Mutations in an antibody Fv directed at a MutS-like N-terminal domain protein

The target was a DNA mismatch repair protein MutS-like N-terminal domain-containing protein, possibly just one domain of it.

Target sequence: MKIDEKLDLLNQYQGILLFREGLFLRAYNQSAYILNEILGQQLKLKFYQAAGARNQWIVKCGFPANKINERLPGAALTSFGYRIAGDFDLTDYGQWFGRRCLEENEMNEMAKADSESLLTTSRRRRSSRCI

The binder was an antibody Fv with a heavy chain (HC) and a light chain (LC), each numbered sequentially rather than by an antibody scheme.

Starting design: VH: QVQLQQSGAELVRPGASVTLSCKASGYSKKISNIHWVKQTPVHGLEWIGTIQLILGTTAYNQKFKGKAILTAGKSSSTAYMELRSLTSEDSAVYYCTGQVYAVVYWGQGTLVTVSA VL: DVVMTQTPLSLPVSLGDQASISCRSSQSLVDEDVDIYLHWYLQKPGQSPNLLIYKDSNRASGVPDRFSGSGSGTDFTLKISRVEAEDLGVYFCSQSLYPPHTFGGGTKLEIK

The site centred on two stretches of the target, Leu39 to Gln42 and Pro64 to Pro73, which offered exposed backbone, hydrophobic side chains and the charged residues Lys67 and Glu70. The HC spanned both stretches, while the LC lay against Pro64, Lys67 and Glu70. Below, binder residues carry HC or LC, and residues without a chain label belong to the target. All structures and outcomes were computed predictions, and none was tested by experiment.

Trial 1. HC Q52T shortened a CDR-H2 glutamine that hydrogen-bonded to the Leu39 backbone and rested against Pro73. The mutation was expected to lower affinity sharply, and the starting design remained the current lead. The variant could not be placed on the target with confidence, so its contacts were unknown. Glutamine probably had the right length and shape to bridge the two stretches, which threonine could not span.

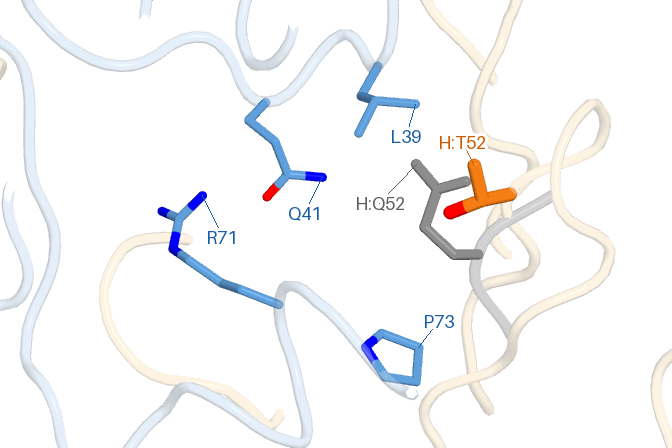
HC Q52T near target Leu39, Gln41, Arg71 and Pro73, with the old side chain in gray, the new one in orange and target residues in blue. These views use one predicted model apiece and draw its polar contacts as dashes; the text counts only contacts that most of the models share.

Trial 2. LC P99L replaced a CDR-L3 proline that only grazed Asn66. This greatly boosted predicted binding, and the variant became the current lead. The leucine lay against Asn69 and Glu70, and across the interface the HC Lys30 backbone gained a hydrogen bond to Gln42. The longer nonpolar side chain probably covered a part of the target helix that proline could not reach.

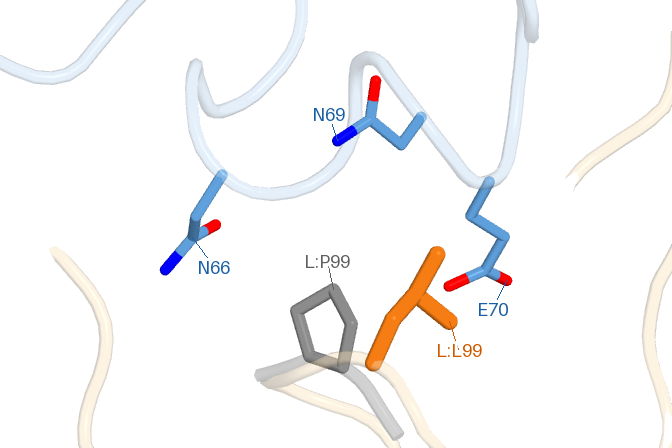
LC P99L with target Asn66, Asn69 and Glu70.

Trial 3. LC L99T exchanged that new leucine, seated on Asn69 and Glu70, for a small polar residue. In this variant the modelled interaction was weakened, so leucine stayed. Threonine hydrogen-bonded to Glu70 and made a backbone hydrogen bond with Asn66, but the packing disappeared, as did the bond from HC Lys30 to Gln42. Polar groups must shed water to pair up, and these bonds apparently repaid less than the leucine's surface had.

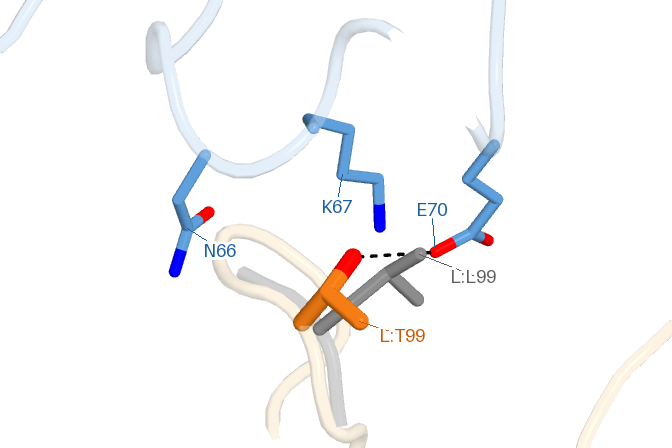
LC L99T with target Asn66, Lys67 and Glu70, the old binder superposed on the new pose.

Trial 4. HC H35Y enlarged a CDR-H1 histidine that sat against Glu70. Of the two designs, the better predicted binder was by far the current lead, which was kept. Tyrosine retained the contact and added a hydrogen bond to Glu70, while HC Leu55 reached Ile84. These gains did not explain the result, although the larger ring may have been crowded near the junction of the two antibody chains.

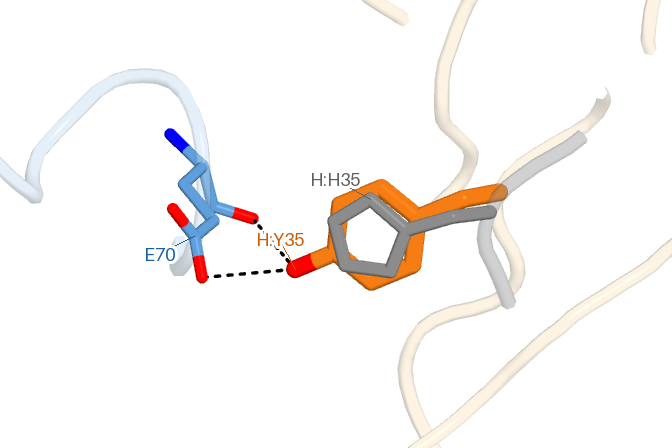
HC H35Y beside target Glu70.

Trial 5. HC T58A trimmed a CDR-H2 threonine that made only glancing contact with Pro73. With this mutation the complex was predicted to be more stable, and it joined LC P99L in the current lead. Alanine itself hardly touched Pro73 either, but HC Leu55 now met Ile84, and HC Ala59 regained the contact with Pro73 seen at the start. The benefit was probably indirect, with the smaller residue letting its neighbours settle closer to the target.

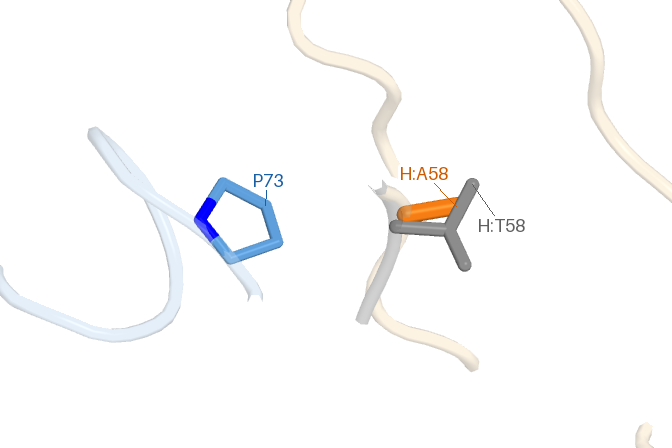
HC T58A beside target Pro73.

Trial 6. LC D33E lengthened a CDR-L1 aspartate that leaned on Phe24. The mutation was expected to leave affinity about the same and was not carried forward. Glutamate found no lasting contact with the target, while neighbouring LC Val34 came against Phe24. One contact may simply have compensated for the other.

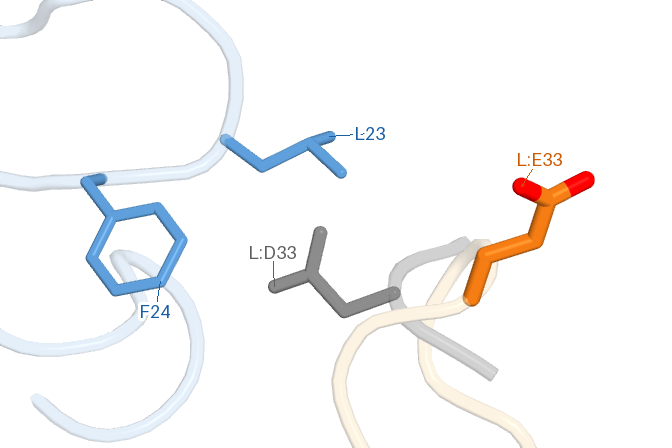
LC D33E with target Leu23 and Phe24.

Trial 7. HC Q52Y put an aromatic ring in place of the glutamine, which in the current lead bonded to the Leu39 backbone and touched both Leu39 and Pro73. This greatly reduced predicted binding, and glutamine was retained. No reliable bound arrangement emerged. Since the shorter threonine had also fared badly, the position seemed to need a slender side chain with a hydrogen-bonding group at glutamine's reach.

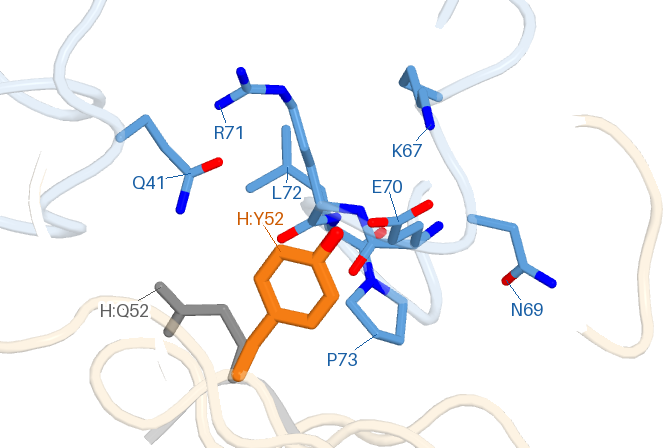
HC Q52Y superposed on the earlier design's pose, with target residues including Gln41, Glu70, Arg71 and Pro73.

Trial 8. LC E32I swapped a CDR-L1 glutamate that touched Leu23 for a hydrophobic residue. Neither the variant nor the current lead was clearly the better predicted binder, so the lead stood. Isoleucine contacted Leu23, Phe24 and Pro64, a chemically sensible match. The wider contact brought no evident gain, perhaps because this edge of the site contributed little.

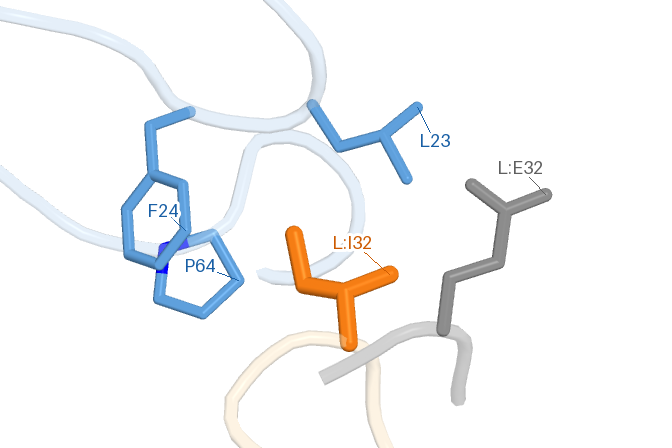
LC E32I with target Leu23, Phe24 and Pro64.

Trial 9. LC L97N placed an amide where a CDR-L3 leucine had just brushed Asn66. The resulting complex was predicted to be less stable, and the mutation was dropped. Asparagine made a backbone hydrogen bond with Asn66, LC Ser96 gained a bond to Lys67, and LC Val34 met Leu23 and Pro64, but HC Lys30 lost its bond to Gln42. The contacts gave no clear explanation; leucine may have helped support the LC loops.

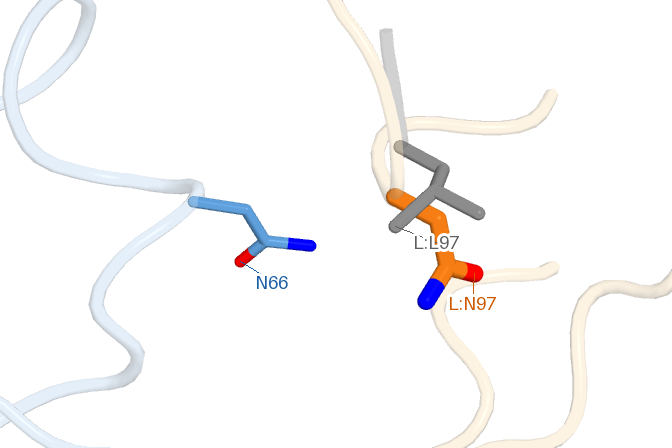
LC L97N beside target Asn66.

Trial 10. HC I54V removed one carbon from a CDR-H2 isoleucine lying against Ile38 and Leu39. The mutation was expected to leave affinity essentially intact, and the current lead was unchanged. Valine touched the same residues, suggesting that either branched hydrophobic side chain could cover this patch of helix.

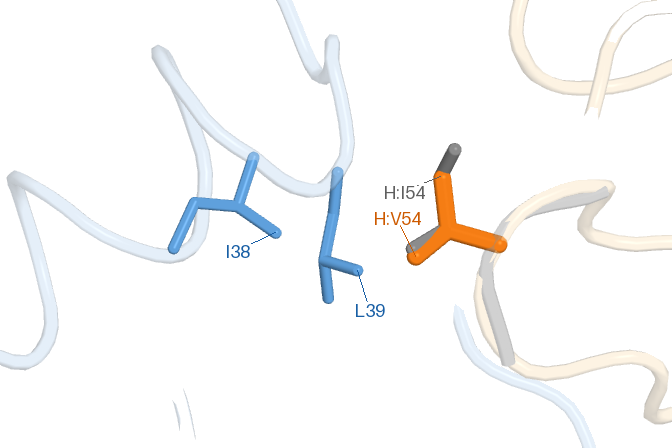
HC I54V with target Ile38 and Leu39.

Trial 11. HC L55F altered the adjacent leucine, which nestled among Leu39, Ile84 and Phe88. This severely reduced predicted binding, so leucine was kept. The variant had no trustworthy docked structure from which to read contacts. Phenylalanine preserved the hydrophobic character, so the likely problem was shape, with a rigid ring too large for the space.

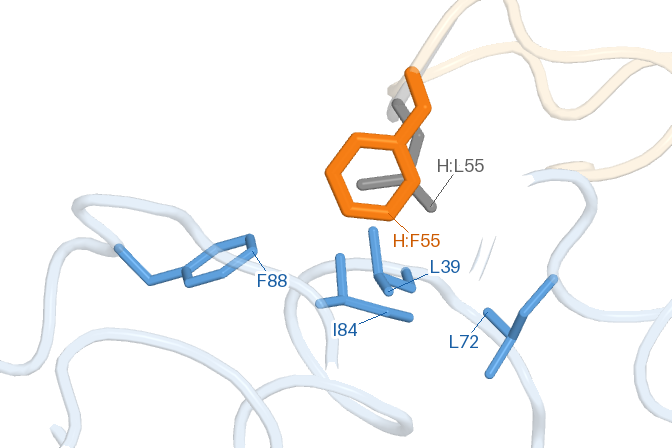
HC L55F with target Leu39, Leu72, Ile84 and Phe88.

Trial 12. LC L99V shortened the leucine covering Asn69 and Glu70 while keeping it nonpolar. The modelled interaction was weakened, and the variant was set aside. Valine made no persistent contact with the target. Taken with proline and threonine, this suggested that hydrophobicity alone was insufficient and that the side chain needed leucine's length to lie on the helix.

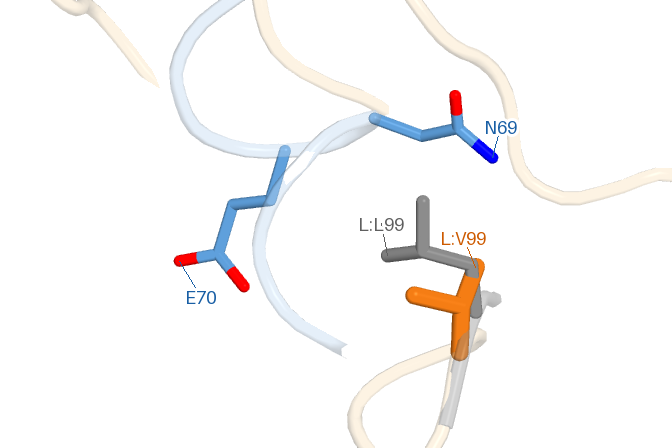
LC L99V with target Asn69 and Glu70.

Trial 13. LC E32D shortened the glutamate next to Leu23 without changing its charge. Between variant and current lead, the predictions favored neither, and glutamate stayed. Aspartate still touched Leu23. With glutamate, aspartate and isoleucine all performing alike, this position appeared fairly indifferent to charge and length.

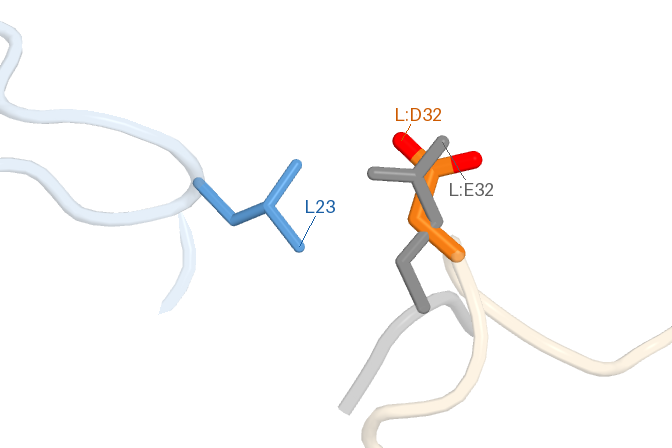
LC E32D beside target Leu23.

Trial 14. LC Y37L removed a CDR-L1 aromatic ring that lay against Lys67. With leucine there, the complex was predicted to be less stable, so tyrosine was retained. Leucine scarcely reached Lys67, and the contact with Leu23 passed from LC Glu32 to LC Asp33. A tyrosine ring offers a broad face for a lysine's aliphatic stem and can attract its charge, and leucine probably could not replace that support.

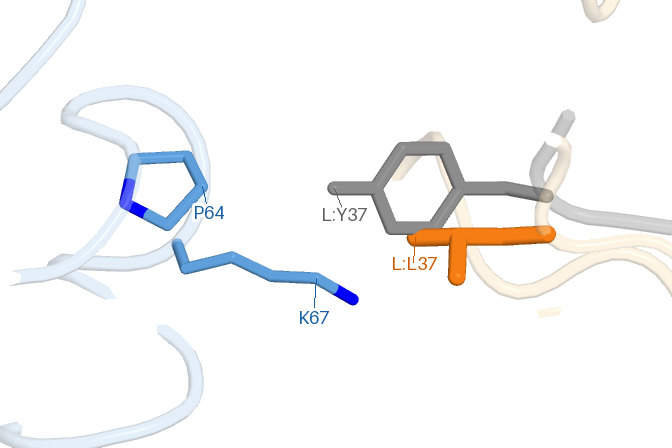
LC Y37L with target Pro64 and Lys67.

Trial 15. HC S32H introduced a ring at a CDR-H1 serine that hydrogen-bonded to the backbone of Leu39 and Gly40. The mutation was expected to lower affinity steeply and was not kept. Histidine pressed against the same residues without those bonds. HC Lys30 also lost its bond to Gln42, and LC Leu99 its contact with Glu70. The added bulk probably prevented a close approach to the target backbone and disturbed the wider interface.

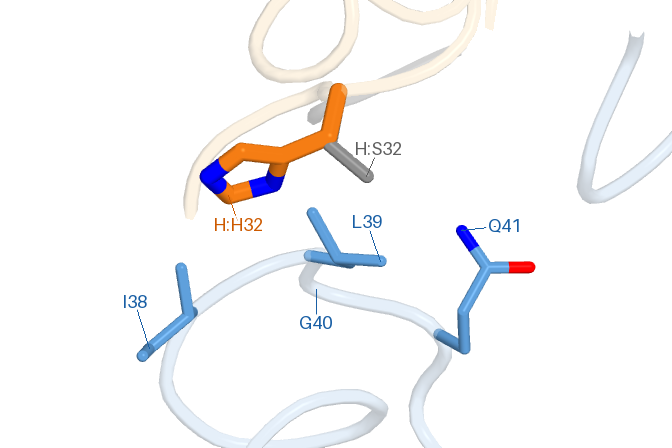
HC S32H with target Ile38, Leu39, Gly40 and Gln41.

Trial 16. HC T57Y enlarged a CDR-H2 threonine that rested on Pro73 and hydrogen-bonded to its backbone. In this binder the change reduced predicted binding, and the current lead stood. Tyrosine spread over Pro73 and Gly74 but lost the hydrogen bond. Its hydroxyl probably sat too far out to substitute for threonine's, and the extra surface did not appear to compensate.

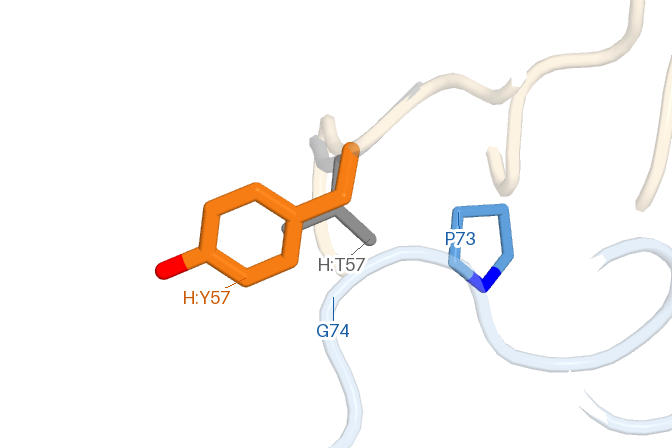
HC T57Y with target Pro73 and Gly74.

The best design overall carried LC P99L and HC T58A, and it was predicted to bind far better than the starting design.

Final design: VH: QVQLQQSGAELVRPGASVTLSCKASGYSKKISNIHWVKQTPVHGLEWIGTIQLILGTAAYNQKFKGKAILTAGKSSSTAYMELRSLTSEDSAVYYCTGQVYAVVYWGQGTLVTVSA VL: DVVMTQTPLSLPVSLGDQASISCRSSQSLVDEDVDIYLHWYLQKPGQSPNLLIYKDSNRASGVPDRFSGSGSGTDFTLKISRVEAEDLGVYFCSQSLYLPHTFGGGTKLEIK

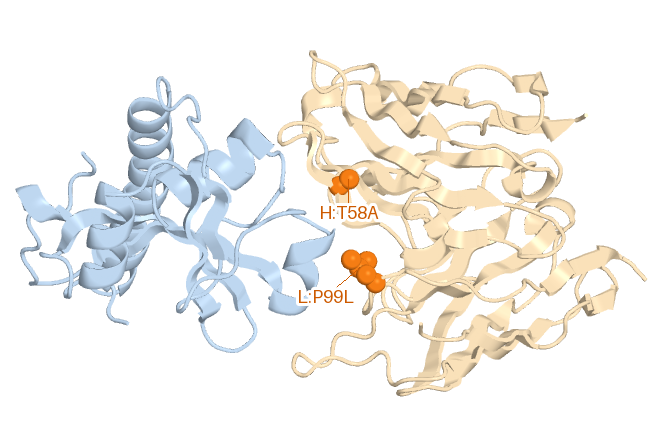
The whole final complex, with the target in pale blue, the binder in pale orange and the side chains changed by LC P99L and HC T58A as orange spheres.

For this target, the predictions favored a binder that met exposed backbone with closely fitted polar side chains: HC Ser32 at Leu39 and Gly40, HC Gln52 at Leu39, and HC Thr57 at Pro73. Beside these, they favored aliphatic residues, with leucine at HC 55 among Leu39, Ile84 and Phe88, and either isoleucine or valine at HC 54. A small alanine at HC 58 seemed to help that loop sit well. On the helix bearing Lys67 and Glu70, they preferred an aromatic ring at LC 37, leucine's reach at LC 99, histidine over tyrosine at HC 35, and leucine over asparagine at LC 97.

Other modelled hydrogen bonds came from positions that were never varied. HC Asn33 bonded to Gln41 and the backbone of Glu70 and Arg71, and LC His101 to Glu70. Backbone bonds linked HC Lys30, HC Gln99 and HC Tyr101 to Gln42, and LC Ser96 to Lys67. At the edge near Leu23 and Phe24, LC positions 32 and 33 tolerated the changes tried without benefiting from them.

The predictions argued against larger rings at HC 32, 35, 52, 55 and 57, and against shorter side chains at HC 52, LC 37 and LC 99. Added hydrogen bonds did not by themselves improve predicted binding, and side chains of suitable size and reach appeared to matter more.